Engineer: The target is an HPt domain-containing protein from Bacillota, or possibly one domain of it. Its site is a mostly helical surface, and the binder is a nanobody.

Target sequence: MKLNEFYVAVDGNYEDAMERLQNEMFVGKFLRMLPRDGSMMLLEKAMADGRTNDAFRAVHTLKGIALNLSLTKLAAACSPLTEALRGADTIPQQARELLIPVRQEYARIRAALEELDA

Starting nanobody: EVQLVESGGGLVQPGGSLTLSCAASGFTISGKIMAWYRQAPGKKRELVAGIVSDGNIYYMDSVKGRFTISRDNAKNSVYLQMNSLRAEDTAVYYCATPSLSGSGDPNGIKYLWGQGTLVTVSS

Co-folded model of the target and the binder:
């Protein structure tokens, strides 16, 4: 699929991404770095292990990546989880529920990246 | 310190050639997008050429066939060979690299810019 079709498929903002980078090859390069970024894997492990600060840093990083790539739904899912973990001593039950949409949006993006031509 | 330093600008006659150099320090350029931008007086900064990775190279239409971007990872440097120069190529040329912010910056991707090198094409 073309880059603009990718952004439709993941409910992202194609125009915003193109405004920042002004080149589809640059956007494509950064999108393909997402599967190689360790933040989602670290987030899953830290949540499972009860490592609250590591989980916070992981989702905060993932949110930043999503914002930079104009992946609007992933960023919106990450934001409440980031705030639930900020300064927490232990992982709240609320955070475990908030992880679900983060996981779902990340998986949707990974699936769409498999079809990206750019 | 993380920085990009351009060199090689100057005054040249139409039809002439220049080679611009960009030395990176404080980080390695391997695997990164490296690009040349230019800004003429009173105009917006525009992307001239970009090297994305492994043979993925962009040129703006007006410089295709005249300009060549290359990188030397061993010297941590990027080059712009400019041939058949024209008056409209007169500008300040900037080396730049975009990178992802890891801290949730709502402005998106951050650029590291050099200070620029002036190229003047004039009789």
């Amino acid at each position: 699929m073309k880059l603009n079709e990718f952004y439709v498929a993941v409910d992202g903002n194609y125009e915003d991404a193109m405004e920042r980078l002004q080149n589809e090859m640059f956007v494509g390069k950064f999108l393909r770095m997402l599967p190689r970024d360790g933040s989602m894997m670290l987030l899953e492990k830290a949540m499972a292990d009860g490592r609250t600060n590591d989980a916070f840093r992981a989702v905060h990083t993932l949110k930043g990546i999503a914002l930079n790539l104009s992946l609007t739904k992933l960023a919106a899912a990450c934001s409440p989880l980031t705030e639930a973990l900020r300064g927490a001593d232990t992982i709240p039950q609320q955070a475990r529920e908030l992880l679900i949409p983060v996981r779902q949006e990340y998986a949707r993006i990974r699936a769409a990246l498999e079809e990206l031509d750019a | 310190e993380v920085q990009l330093v351009e060199s090689g600008g100057g005054l040249v006659q139409p039809g002439g050639s220049l080679t611009l150099s960009c030395a990176a320090s404080g980080f390695t350029i391997s695997g990164k997008i490296m690009a040349w931008y230019r800004q003429a007086p009173g105009k917006k900064r525009e992307l001239v050429a970009g090297i994305v990775s492994d043979g993925n190279i962009y040129y703006m239409d007006s410089v295709k066939g005249r300009f060549t971007i290359s990188r030397d990872n061993a010297k941590n440097s990027v080059y712009l060979q400019m041939n058949s120069l024209r008056a409209e190529d007169t500008a300040v040329y900037y080396c730049a690299t975009p990178s992802l912010s890891g801290s949730g910056d709502p402005n998106g991707i951050k650029y590291l810019w050099g200070q620029g090198t002036l190229v003047t094409v004039s009789s």

How do they meet?

Analyst: Every structure and change in binding here is a computational prediction, not an observation. Numbering runs sequentially along each chain, with no antibody scheme.

The nanobody's Ile33, in CDR1, lies against the target's Phe26, Lys29 and Phe30. CDR2 covers target Met25, framework Leu47 meets target Asn23 and Phe26, and CDR3 reaches target Leu21, Phe30 and Asn68.

Engineer: Every swap is in the nanobody, and each mutant is built on and compared with the incumbent, the best design so far. How does Ile33→Phe/Ser101→Ile/Asn107→Leu alter the interaction?

Analyst: The predicted interaction is greatly diminished. In CDR3, Ser101 only grazes target Ile65 and Asn68, and Asn107 has no lasting contact, whereas Ile33 fits against target Phe26, Lys29 and Phe30. A phenyl ring could crowd that spot, but the mutant has no reliable pose, and no single swap can be blamed.

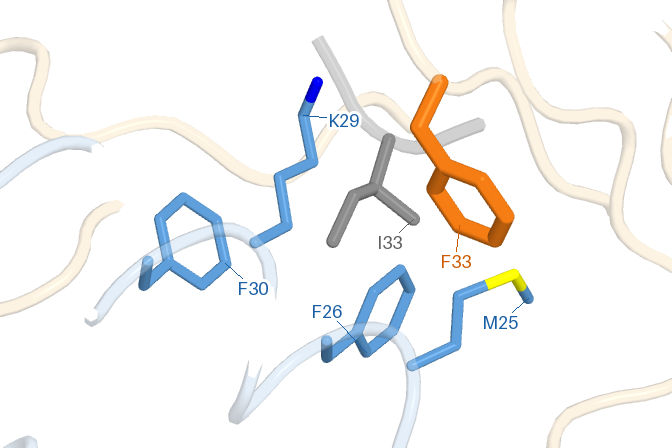
Ile33→Phe near target Met25, Phe26, Lys29 and Phe30, with the old side chain gray, the new one orange and target residues blue. Only one of the repeated predictions is pictured each time, with dashes for its possible hydrogen bonds; only those that persist from model to model count as bonds in the text.

Engineer: Ala35→Ser: keep or toss?

Analyst: Toss; predicted binding worsens. This CDR1 alanine rests its methyl group on target Phe26. Serine adds a hydroxyl that is costly to bury without a hydrogen-bond partner. That is a plausible cause, though the mutant's placement is uncertain.

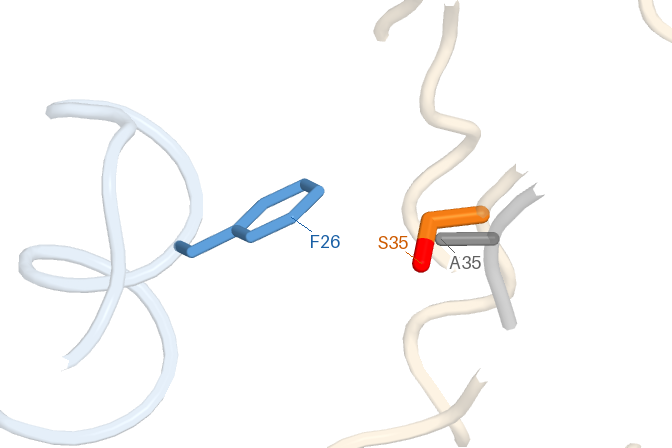
Ala35→Ser beside target Phe26.

Engineer: Is the binder improved by Ile33→Leu/Pro98→Ala/Leu100→Asp?

Analyst: It appears not; computed binding is far worse. All three original residues touch target Phe30, with Pro98 and Leu100 approaching from CDR3. Leucine moves the branch point at 33, alanine removes the proline ring, and aspartate puts a charge where a nonpolar side chain meets the aromatic ring. Any of these could hurt, and no dependable complex emerges to tell them apart.

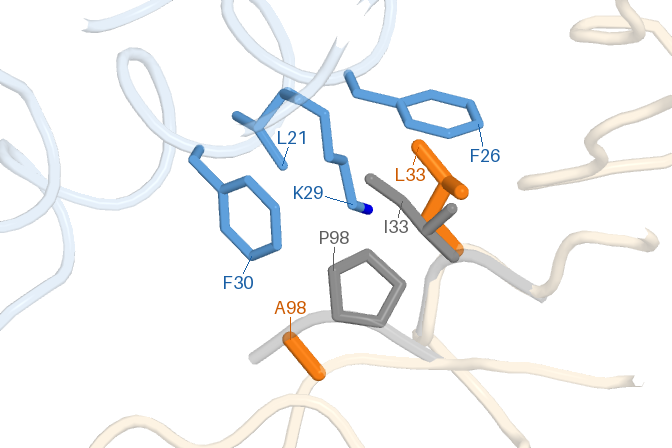
Ile33→Leu/Pro98→Ala laid onto the incumbent's pose, with target Leu21, Phe26, Lys29 and Phe30.

Engineer: True or false: Ile33→Val binds less tightly than the incumbent.

Analyst: True, it is predicted to bind less tightly, and it finds no convincing pose. Valine keeps isoleucine's branching but is one carbon smaller. The likely lesson is that packing against target Phe26, Lys29 and Phe30 needs isoleucine's full reach.

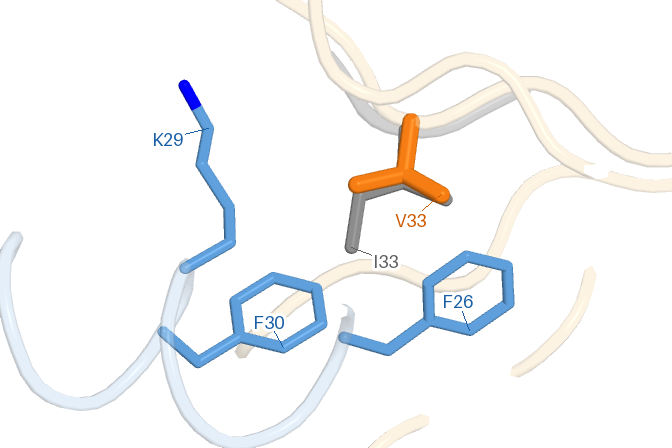
Ile33→Val with target Phe26, Lys29 and Phe30.

Engineer: Is Gly31→Gln expected to enhance or reduce affinity?

Analyst: It is expected to reduce it. Gly31, in CDR1, makes a backbone hydrogen bond to target Lys29. Glycine allows backbone angles that other residues find strained, so a side chain may disturb that geometry. The mutant's pose is too uncertain to show whether the bond survives.

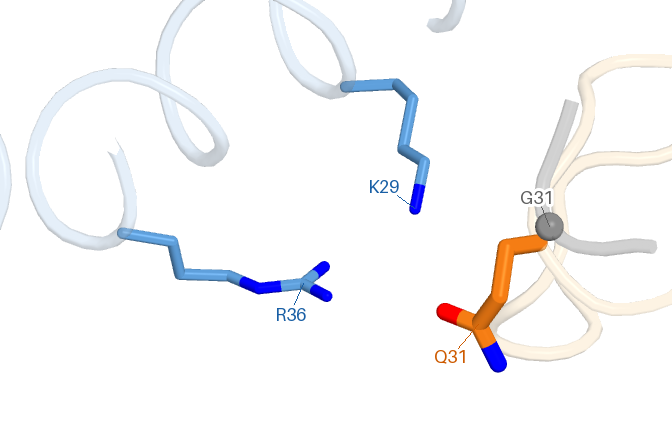
Gly31→Gln with target Lys29 and Arg36.

Engineer: What does Gly31→Leu/Asn107→Thr/Gly108→Ser do to the interaction?

Analyst: The modelled interaction is diminished, with no trustworthy pose. The glycine bonded to target Lys29 is replaced again, along with Gly108 in CDR3, which brushes target Asn68, and Asn107, which has no stable partner. This fits a preference for glycine at 31, although the CDR3 swaps could also contribute.

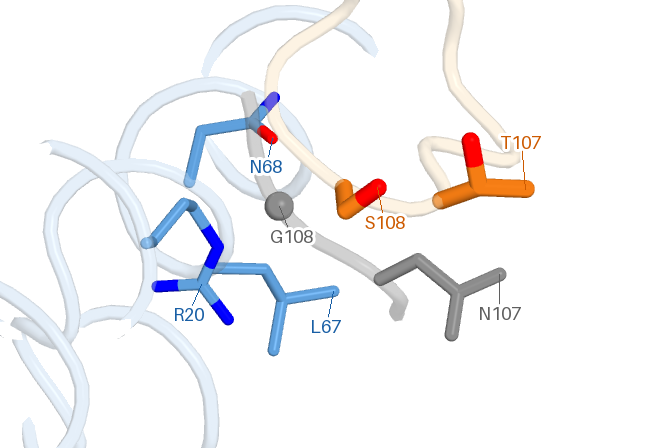
Asn107→Thr/Gly108→Ser with target Arg20, Leu67 and Asn68.

Engineer: Keep or toss Val52→Tyr/Ser99→Ile/Leu100→Lys?

Analyst: Toss; predicted binding falls sharply. Val52 in CDR2 nestles against target Met25, Phe26 and Lys29, where tyrosine may be too large. Leu100 lies on target Phe30 and Asn68, where lysine's charge may be unwelcome. Ser99, in CDR3, only skims that phenylalanine. The mutant cannot be placed reliably, and the three effects cannot be separated.

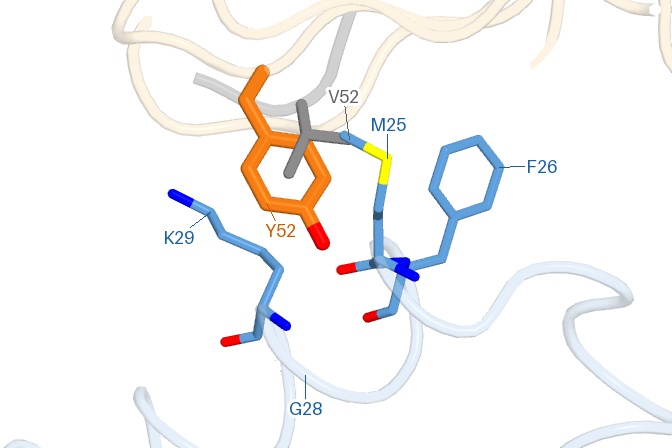
Val52→Tyr laid onto the incumbent's pose, with target Met25, Phe26, Gly28 and Lys29.

Engineer: Does Gly104→Asp improve the binder?

Analyst: Apparently not; computed binding worsens. This CDR3 glycine has no persistent contact with the target, and the mutant has no clear pose, so contacts do not explain the loss. Either the new charge or reduced backbone freedom could matter.

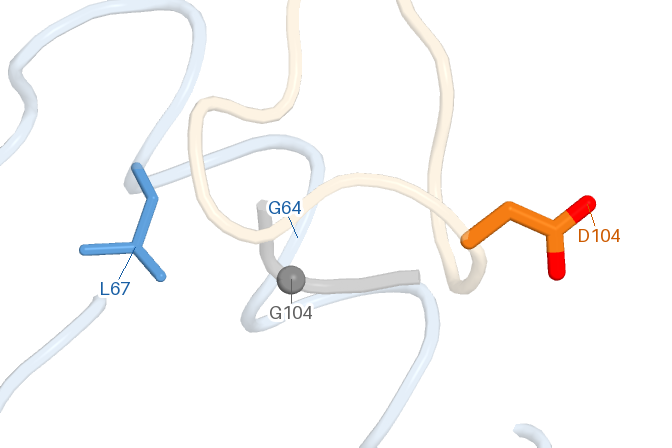
Gly104→Asp laid onto the incumbent's pose, with target Gly64 and Leu67.

Engineer: True or false: Gly104→Arg binds less tightly than the incumbent.

Analyst: True, according to the prediction, and again the pose is unresolved. Opposite charges both do worse in place of a glycine with no regular partner. That suggests the loop needs glycine's flexibility or small size, and that the sign of the charge is secondary.

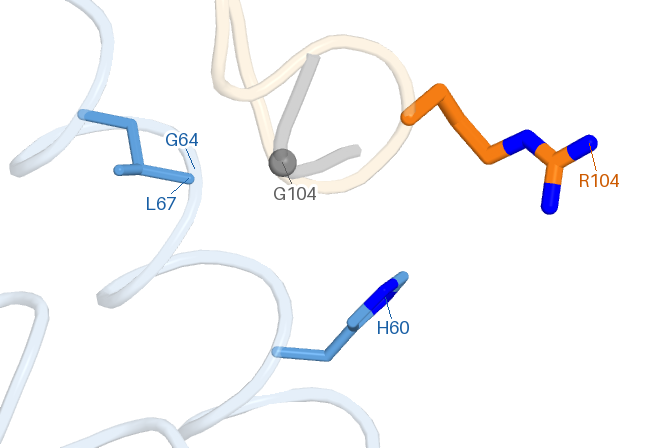
Gly104→Arg laid onto the incumbent's pose, with target His60, Gly64 and Leu67.

Engineer: Should Asn56→Arg enhance or reduce affinity?

Analyst: It is expected to enhance it, and this mutant replaces the starting design as the incumbent. Both side chains at this CDR2 position lean on target Met25, and arginine's longer hydrocarbon stem may cover the methionine better. However, it also brings a positive charge near target Arg32, which is normally unfavorable, so the contacts only partly explain the gain.

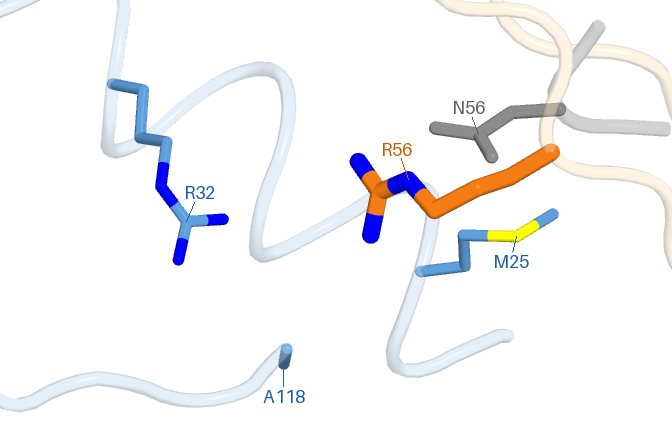
Asn56→Arg with target Met25, Arg32 and Ala118.

Engineer: How does Ser53→Asp/Pro98→Ile/Gly102→Lys change the interaction?

Analyst: The predicted interaction is greatly enhanced, so all three swaps join Arg56 in the incumbent. In CDR2, Ser53 hardly reaches target Lys29, while Asp53 forms a salt bridge with it. Pro98 contacts target Leu21 and Phe30, while Ile98 lies against both Phe26 and Phe30, a good chemical match for a branched nonpolar side chain. In CDR3, position 102 trades a glancing touch on target Ile65 for a backbone hydrogen bond to target Thr61.

Elsewhere, the nanobody's Tyr58 picks up packing on target Met25, and its Ala35 loses contact with target Phe26. This mutant alone cannot apportion the credit.

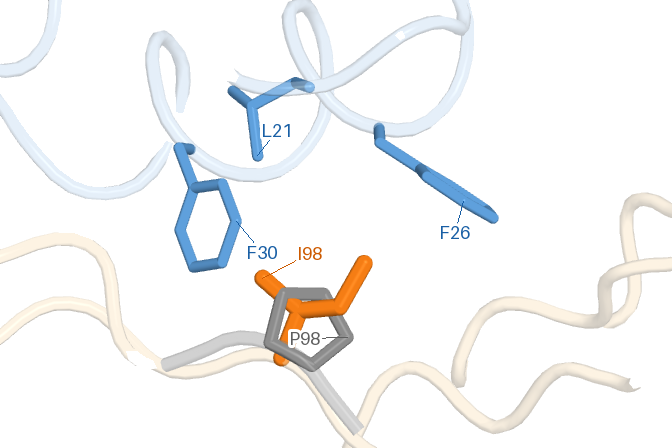
Pro98→Ile with target Leu21, Phe26 and Phe30.

Engineer: Lys102→Gly: keep or toss?

Analyst: Toss; modelled binding worsens. Restoring glycine removes the backbone hydrogen bond to target Thr61 and leaves no lasting contact. This isolates Lys102 as a contributor to the incumbent. Since the bond involves backbone, lysine may help by shaping the loop, and its charge need not be the reason.

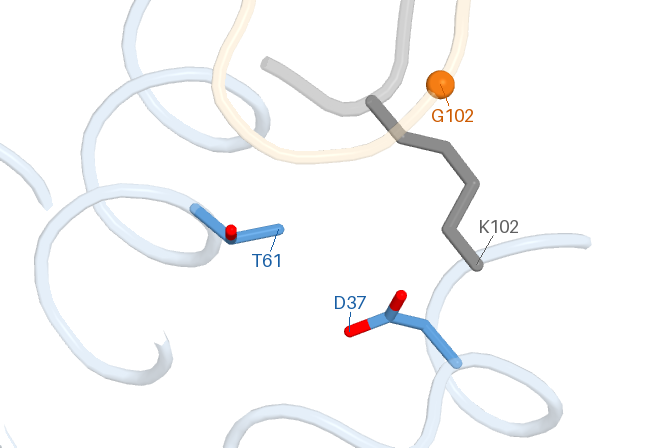
Lys102→Gly with target Asp37 and Thr61.

Engineer: Is Ile51→Glu an improvement?

Analyst: It appears not; predicted binding is about the same, so the incumbent keeps Ile51. Either residue at this CDR2 position only grazes target Met25, which probably explains why such a large chemical change matters so little.

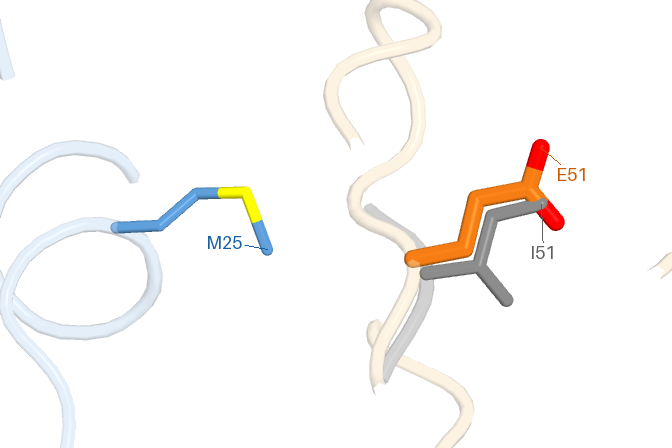
Ile51→Glu beside target Met25.

Engineer: True or false: Tyr58→Ser/Asp105→Tyr/Pro106→Leu binds less tightly than the incumbent.

Analyst: False; computed binding is roughly equal, and the incumbent stays. In CDR2, Ser58 retains contact with target Met25 and adds a hydrogen bond to target Asn23. In CDR3, Tyr105 preserves the backbone bond to target Asn68 and adds packing on target His60. Leu106 rests on target Leu67 as proline does, and gains its own backbone bond to target Asn68. Losing the aromatic ring at 58 or proline's rigidity might offset these additions.

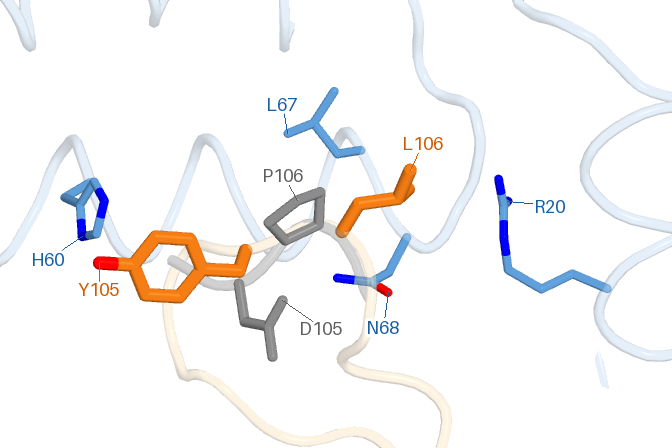
Asp105→Tyr/Pro106→Leu with target Arg20, His60, Leu67 and Asn68.

Engineer: Is Ile33→Trp expected to enhance or reduce affinity?

Analyst: It is expected to reduce it greatly, and no credible pose remains. The bulky indole probably cannot fit where isoleucine meets target Phe26, Lys29 and Phe30. Since the smaller valine also loses ground, the position seems to need a particular size and shape as well as a nonpolar surface.

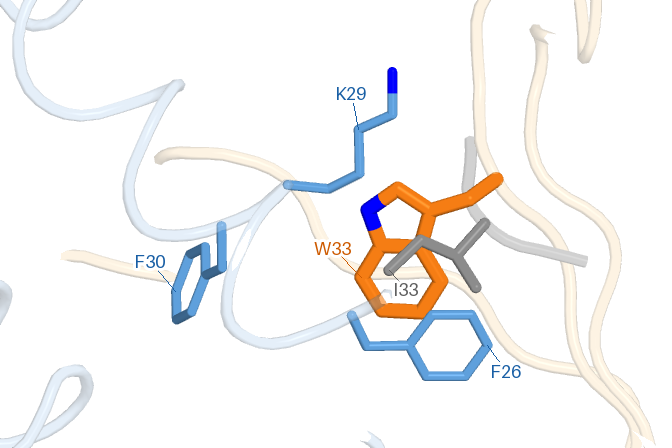
Ile33→Trp with target Phe26, Lys29 and Phe30.

Engineer: How does Gly104→Ser alter the interaction?

Analyst: The predicted interaction is diminished. In this incumbent, Gly104 lightly touches target His60, Thr61 and Gly64. Serine packs against that histidine and hydrogen-bonds to it, but the nanobody's Val52 loses its packing on target Phe26. As with aspartate and arginine, a side chain here may reshape the loop, at a cost that the new bond does not repay.

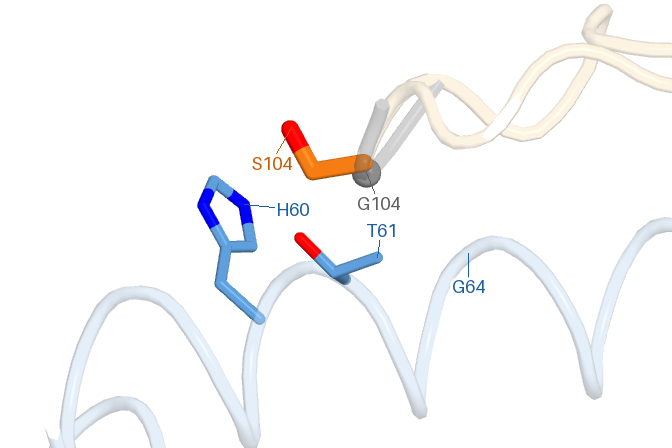
Gly104→Ser with target His60, Thr61 and Gly64.

Engineer: Which design comes out best overall?

Analyst: The one carrying Ser53→Asp/Asn56→Arg/Pro98→Ile/Gly102→Lys. It is predicted to bind far better than the starting nanobody, with a confidently modelled interface in which its Arg56 also hydrogen-bonds to the backbone of target Ala118.

Final nanobody: EVQLVESGGGLVQPGGSLTLSCAASGFTISGKIMAWYRQAPGKKRELVAGIVDDGRIYYMDSVKGRFTISRDNAKNSVYLQMNSLRAEDTAVYYCATISLSKSGDPNGIKYLWGQGTLVTVSS

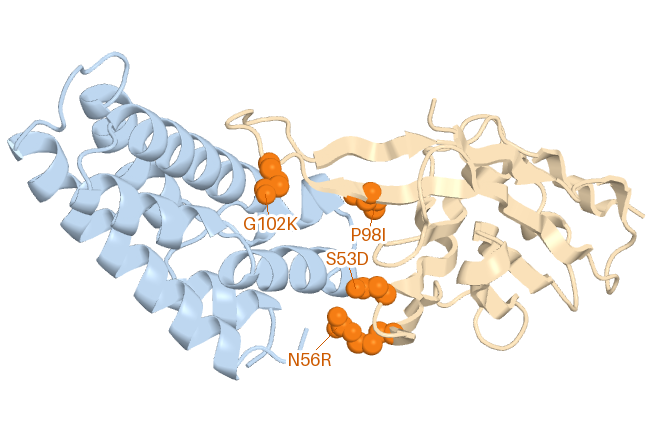
The whole final complex, with the target pale blue, the nanobody pale orange and the side chains that differ from the start as orange spheres.

Engineer: So what does this target want from a binder?

Analyst: The predictions favor closely fitted aliphatic side chains over target Phe26 and Phe30, supplied by the nanobody's Ile33, Leu47, Val52, Ile98 and Leu100. The evidence is clearest for Ile33, where both smaller and larger replacements do worse on their own.

Around that core, they favor Arg56 against target Met25 and Lys102 with its backbone bond to target Thr61, each supported by a single swap. Asp53, paired with target Lys29, and Ile98 are supported only as part of a group. CDR3 also holds target Asn68 through backbone hydrogen bonds from Asp105, Gly108 and Ile109.

The predictions argue for keeping glycine at nanobody positions 31 and 104, and against serine at 35. Less certainly, because those swaps come in groups, they disfavor bulk at 52 and charge at 100. Extra contacts near target His60 bring no predicted gain in these mutants, so preserving the fit over the two phenylalanines comes first.